# Tuning a minibinder against a bacterial PIN domain-containing protein

A cysteine sits on a helical face of this bacterial PIN domain-containing protein, in a strip of aliphatic side chains bordered by lysines and other polar residues. That face is the site for a 94-residue minibinder.

Target sequence: MKQKIYIETSVISYLVANTSKDLVIAAHQASTVDMWNQIDEFDVFISDMVIQESSRGDKKQSCDRLNKLKNIPALKIDDEAKKLAKALLDGKAIPEKCPEDALHISVAAINGIDVIITWNFKHINNPFTRKMIRTIIESKGIVCPEICSPEELIGENL

Starting binder: SRPLSPEEKAELREIAAEMAEERAAAARRGITLPSPLESEAELERALNSSEAFADAMQEFISEPAFRTWSGPRGQEIFRRLLALTLAVMEADQQ

Folding the sequences together gives this model.
């Protein structure tokens, strides 16, 4: 039985970006490629938010991102997902200026995703934010997804 | 930039007609659905310029209102439109 994973936009950005001269970023890019090469081990999902964010910016880069997404099922952002996203913002788990980050989490949680995959350390994948996210989501009777990086997802295959 | 191929033009015209039908049905219900190609002039520009088509599509997808295209029919129309956009953009890169 395959785990259901949700690919947040930063992962796709790292997947298609030119190799960075920053050694840390380049290492994260490499682990993103490694995870993508194992993607068939998972039931993979995105959402309309990932499509929208991936369509923005430079036309060449957006084409590269959208091509990676074209065959991945996109979860709908419905009223239940918006309501949960508002709870995350109101509870200050996610900054009010970043409602898109809250929508990624809420759409994944509402749809029974097992793991959210993201490189967004600043607003999503850090210890304090994950604790606040879990508290809020579970207070609504919803099973909270795990949140990890691409590197963490493939860690058992090291 | 290039004109769309005959196959691409035919597909875009069909998608545009289906979008117009869905927009009309939604309007009867008081719902405004956005479109990347709201007029014949916009459609003609897109048919005759792959760059104009790609620009219109990029703007359309990036707007929050694009998510109002929901339900099985709306999602089918969007998937066809996205697939055509990517095919056109890939051809331009070659």
């Amino acid at each position: 039985m395959k785990q259901k994973i949700y690919i947040e936009t930063s992962v796709i950005s790292y997947l298609v970006a030119n190799t960075s001269k920053d050694l840390v970023i380049a290492a994260h890019q490499a682990s993103t490629v490694d995870m993508w090469n194992q993607i068939d081990e998972f039931d993979v999902f995105i959402s309309d938010m990932v499509i929208q964010e991936s369509s923005r910016g430079d036309k060449k880069q957006s084409c590269d991102r959208l091509n990676k997404l074209k065959n991945i099922p996109a979860l709908k952002i419905d009223d239940e997902a918006k309501k949960l996203a508002k709870a995350l913002l109101d509870g200050k788990a996610i900054p009010e200026k970043c409602p898109e980050d809250a929508l990624h989490i809420s759409v994944a949680a509402i749809n029974g995703i097992d793991v959210i995959i993201t490189w967004n350390f600043k607003h999503i994948n850090n210890p304090f934010t994950r604790k606040m996210i879990r508290t809020i989501i579970e207070s609504k009777g919803i099973v909270c997804p795990e949140i990890c990086s691409p590197e963490e997802l493939i860690g058992e295959n090291l | 930039s290039r004109p769309l191929s005959p196959e691409e033009k035919a597909e875009l015209r069909e998608i545009a007609a289906e979008m117009a039908e869905e927009r009309a049905a939604a309007a009867r219900r008081g719902i405004t659905l956005p479109s990347p190609l709201e007029s014949e002039a916009e459609l003609e520009r897109a048919l005759n310029s792959s760059e104009a088509f790609a620009d219109a599509m990029q703007e359309f997808i990036s707007e929050p209102a694009f998510r109002t295209w929901s339900g099985p029919r709306g999602q089918e129309i969007f998937r066809r439109l996205l697939a055509l956009t990517l095919a056109v953009m890939e051809a331009d890169q070659q």

All structures and outcomes here are computed rather than measured, with each change judged by how a model rates the predicted interface. Every mutant is built from and compared with the parent, meaning the best design so far.

## L86→M

The binder change L86→M ranks lower than the parent and is dropped. L86, in binder helix 4, rests against target L66 and K70. Methionine is also hydrophobic but longer and more flexible, which may suit this spot less well, though the mutant's placement is too uncertain to tell.

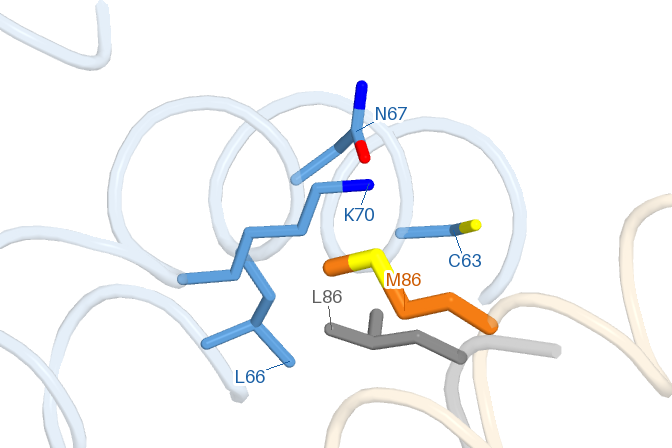
L86→M beside target C63, L66, N67 and K70, with the old side chain gray, the new one orange and target residues blue. Here and below, any dashes link polar atoms that lie close in one sampled model; only those that persist from model to model count as bonds in the text.

## Q58→L and Q75→D

Together, Q58→L and Q75→D give a large predicted gain, and both carry forward. In binder helix 3, Q58 hydrogen-bonds to the backbone of target S55 and G57, whereas leucine lies against target K59. In helix 4, Q75 only grazes target K76, while aspartate forms a salt bridge with it. Binder I61 and E63 lose their backbone hydrogen bonds to target Q52.

Either change could drive the gain. They illustrate two ways to engage a lysine: cover its hydrocarbon stem or pair with its charged tip.

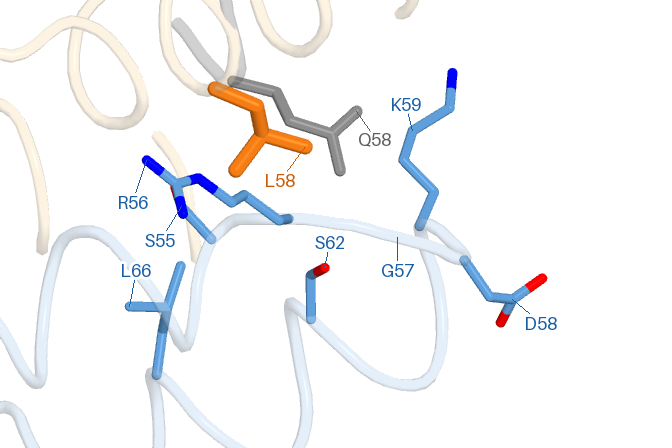
Q58→L with nearby target residues, including S55, G57 and K59.

## L86→S

With L86→S, the binder is predicted to bind much more weakly, so leucine stays. In this parent it touches target C63, L66, N67 and K70. The mutant cannot be placed reliably, but small, polar serine probably leaves that patch poorly covered.

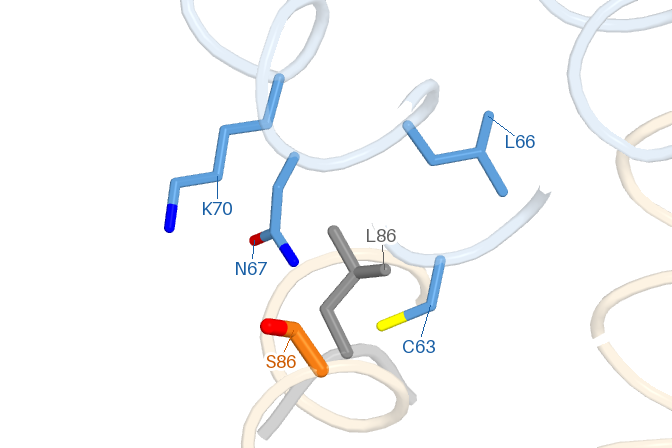
L86→S laid onto the parent's pose, near target C63, L66, N67 and K70.

## F66→Y and E90→F

The pair F66→Y and E90→F ranks far lower and is discarded. The binder's loop residue F66 leans on target D48 and Q52, while E90 in helix 4 hydrogen-bonds to target N67. Tyrosine adds a hydroxyl that needs room, and phenylalanine cannot keep glutamate's hydrogen bond. Without a dependable model of the mutant complex, either remains a possible cause.

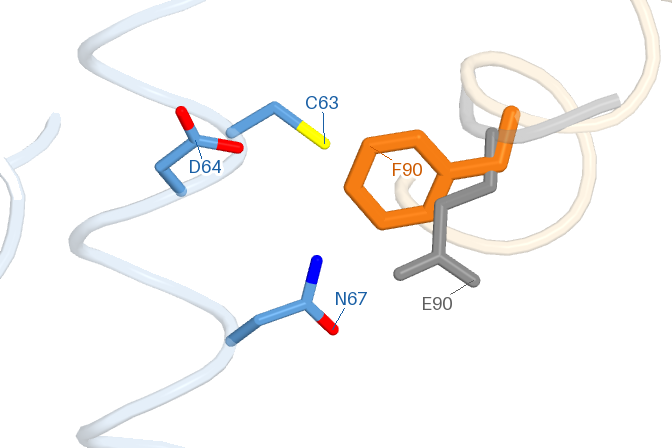
E90→F overlaid on the parent's pose, beside target C63, D64 and N67.

## I61→L and R67→G

Predicted affinity increases sharply with I61→L and R67→G, making this the new parent. Binder I61 sits against target I51 and S55; leucine brushes these along with Q52 and L66. In the binder loop, R67 contacts target D48 and hydrogen-bonds to Q52, while glycine only skims target D48 and K76. Binder S62 also loses a backbone hydrogen bond to target Q52.

These lighter contacts do not explain the gain. Glycine might let the loop relax, but its effect is not isolated.

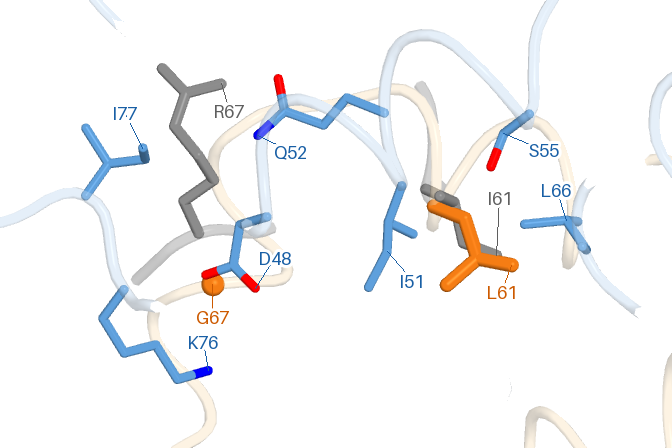
I61→L and R67→G among target residues including D48, I51, Q52, S55 and L66.

## L82→E

L82→E brings a large predicted loss and is not kept. Binder L82, in helix 4, lies against target K70. Glutamate could in principle pair with that lysine, yet no trustworthy bound arrangement emerges. Burying a carboxylate here probably costs more than a salt bridge would repay.

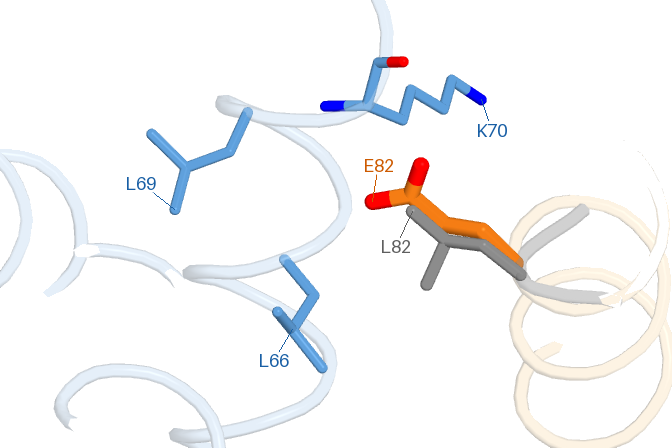
L82→E superimposed on the parent's pose, with target L66, L69 and K70.

## L86→V

The L86→V mutant is predicted to bind much more tightly and becomes the parent. Leucine reaches target C63, L66, N67 and K70, while valine keeps just L66 and N67, so contact alone does not account for the result. Given the methionine and serine mutants, a reasonable inference is that this position suits a side chain that is both compact and nonpolar.

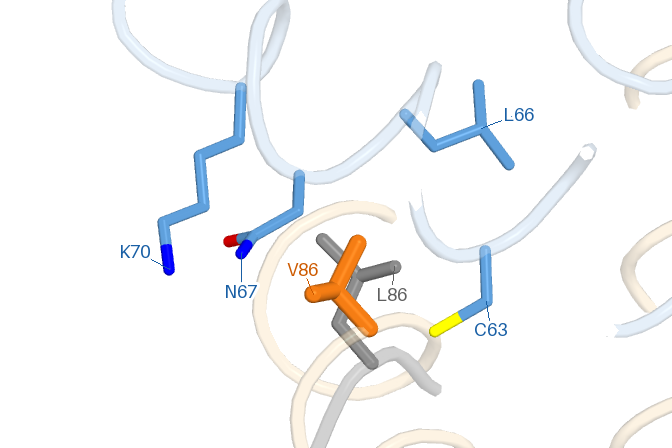
L86→V facing target C63, L66, N67 and K70.

## L61→I

Predicted affinity decreases with the reversion L61→I, and leucine is retained. Isoleucine restores firmer contact with target I51 and S55. Meanwhile, target Q52 gains a hydrogen bond from the binder's E63 backbone and loses contact with binder P64.

This isolates a preference for leucine in the current background. Isoleucine branches closer to the backbone, which may alter how helix 3 settles on the target.

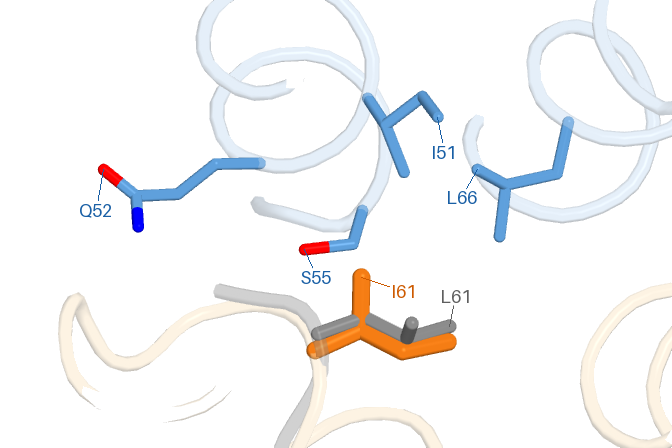
L61→I next to target I51, Q52, S55 and L66.

## P64→G and G67→Y

Combining P64→G and G67→Y yields a predicted gain, and both loop changes are kept. Binder G64 gives up most of proline's contact with target Q52. Where G67 hardly reached the target, Y67 lies against target D48, Q52 and I77, hydrogen-bonding to Q52 and the M49 backbone. Binder L58 also closes onto target K59, and binder L61 onto target S55 and L66.

Tyrosine's broad ring and polar tip offer a plausible explanation, although added flexibility at position 64 may contribute.

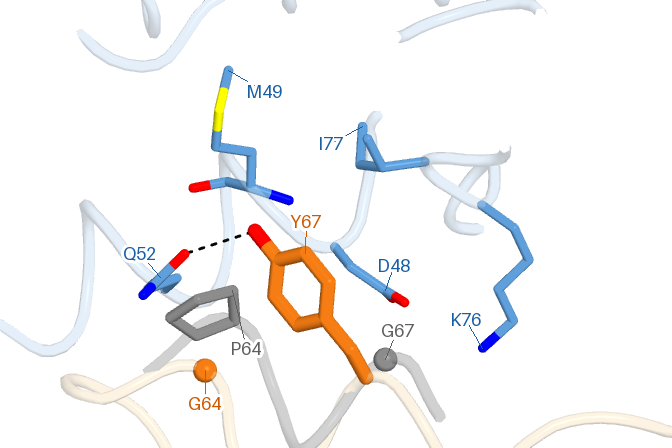
G67→Y and P64→G with target D48, M49, Q52, K76 and I77.

## Y67→N and R79→L

The mutant carrying Y67→N and R79→L ranks lower and is set aside. Asparagine still touches target D48 and I77, but trades tyrosine's hydrogen bonds for bonding to the I77 backbone. Binder R79, in helix 4, hydrogen-bonds to the backbone of target L69, K70 and I72, whereas leucine merely grazes K70. Binder L61 also loses target L66. The cost could come from either change.

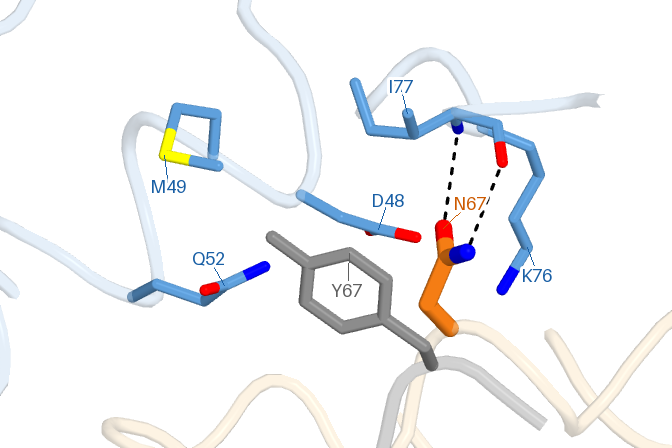
Y67→N near target D48, M49, Q52, K76 and I77.

## F66→M

On its own, F66→M produces a predicted loss, so phenylalanine remains. Methionine keeps contact with target D48 and Q52 but misses I51. Binder Y67 picks up target M49, yet binder L61 leaves target L66, and binder R79 loses its hydrogen bonds to target L69 and K70. The rigid ring may help seat the wider interface.

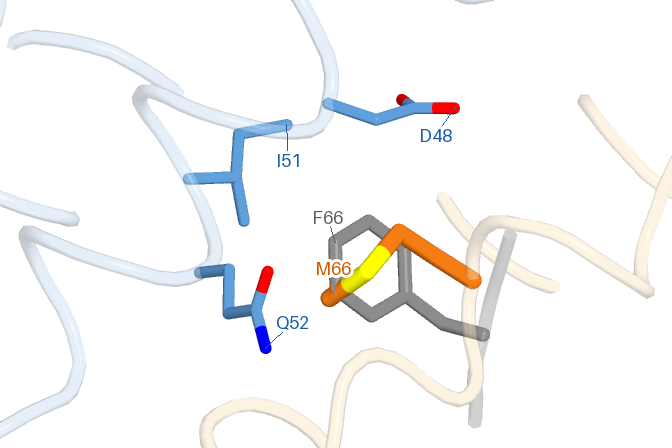
F66→M beside target D48, I51 and Q52.

## L84→I and Q93→N

Predicted affinity is essentially unchanged by L84→I and Q93→N, and the parent stands. Both lie in binder helix 4, where neither residue at 84 touches the target consistently. Q93 rests on target K60 and C63, which the shorter asparagine scarcely reaches, suggesting that this edge contact matters little.

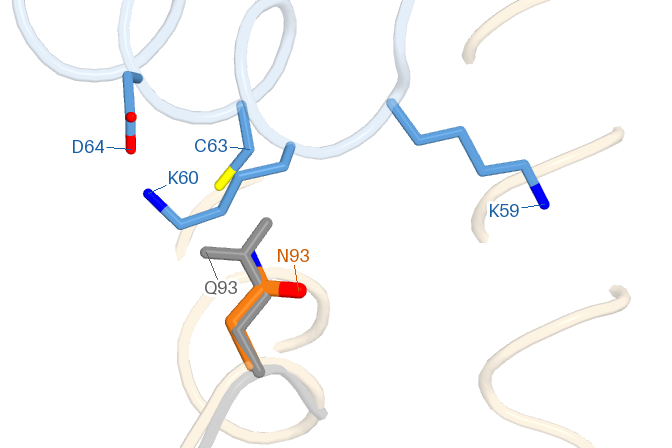
Q93→N alongside target K59, K60, C63 and D64.

## L58→V and L61→K

A large predicted loss follows L58→V and L61→K, and neither is kept. In the parent, L58 covers target K59, and L61 meets target S55 and L66. The mutant's position is unresolved. Lysine would put a charge beside hydrophobic target residues, and valine may fall short of K59, but these effects cannot be separated.

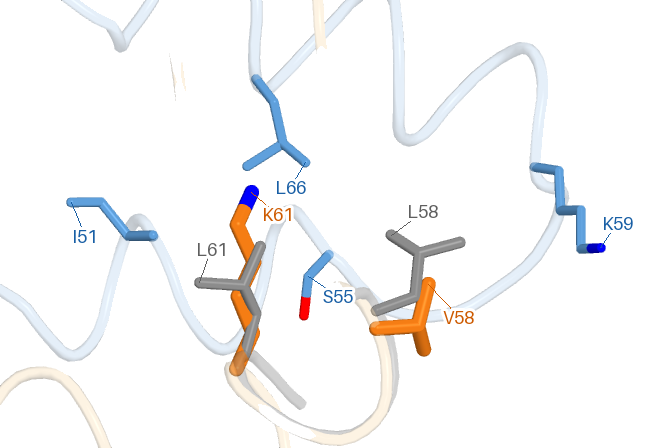
L61→K and L58→V laid onto the parent's pose, with target I51, S55, K59 and L66.

## F66→D and F78→L

With F66→D and F78→L, the binder is predicted to bind more weakly, so both rings stay. Aspartate replaces phenylalanine's packing with a negative charge close to target D48. In binder helix 4, F78 contacts target I51, while leucine only brushes target K76. Binder L61 and R79 lose the same contacts as with F66→M. Charge repulsion and the uncovering of I51 are both plausible causes.

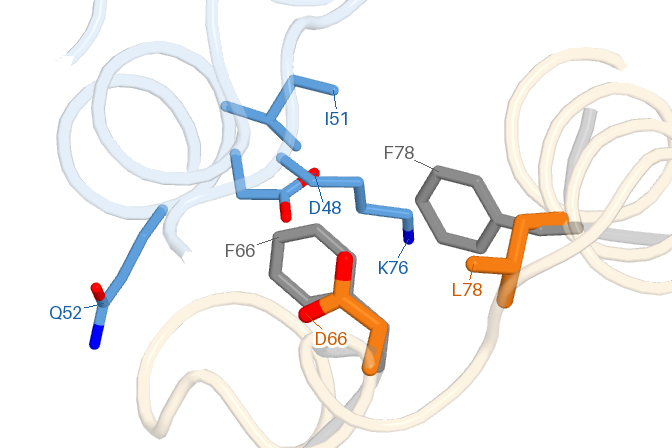
F66→D and F78→L around target D48, I51, Q52 and K76.

## E63→S and R79→K

E63→S with R79→K ranks about level with the parent, which is retained. Either residue at binder position 63 only skims target Q52. Lysine lacks arginine's hydrogen bonds to the target backbone and lightly touches target K70 and N71. Elsewhere, binder V86 gains target K70, and binder M89 loses target K59. Arginine's bonds therefore seem dispensable, at least in this combination.

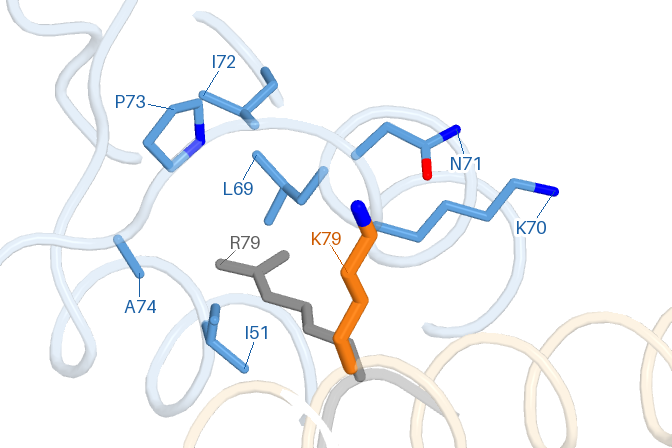
R79→K near target residues including L69, K70, N71 and I72.

## What this target wants from a binder

The best design overall is the parent established by P64→G and G67→Y. It ranks far above the start and differs from it by Q58→L, I61→L, P64→G, R67→Y, Q75→D and L86→V.

Final binder: SRPLSPEEKAELREIAAEMAEERAAAARRGITLPSPLESEAELERALNSSEAFADAMLEFLSEGAFYTWSGPRGDEIFRRLLALTVAVMEADQQ

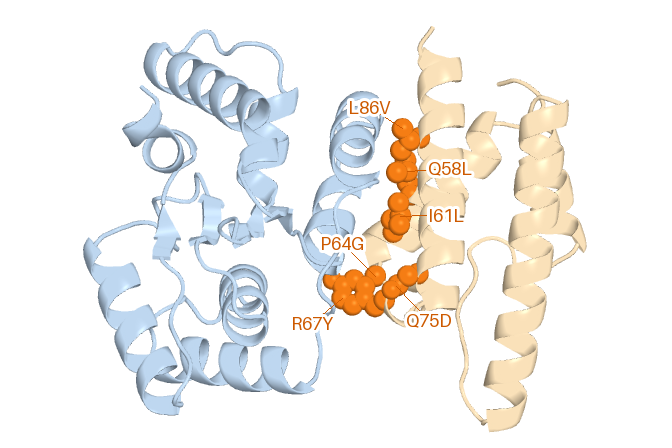
The whole final complex, with the target pale blue, the binder pale orange and side chains that differ from the start as orange spheres.

The predictions favor a carefully sized nonpolar core. The clearest evidence, from single changes, supports binder L61 against target S55 and L66, binder F66 over target I51, binder L82 along target K70, and a compact binder V86 by target L66 and N67.

Paired changes add less certain support for binder L58 on target K59, binder D75 opposite target K76, binder F78 on target I51, and a binder loop combining G64 with a hydrogen-bonding Y67. Binder positions 63, 79, 84 and 93 appear to tolerate modest substitutions.

The predictions disfavor glutamate at binder position 82, serine or methionine at 86, and losing the ring at 66. Charges at 61 and 66 also look best avoided, though each appears only alongside another change.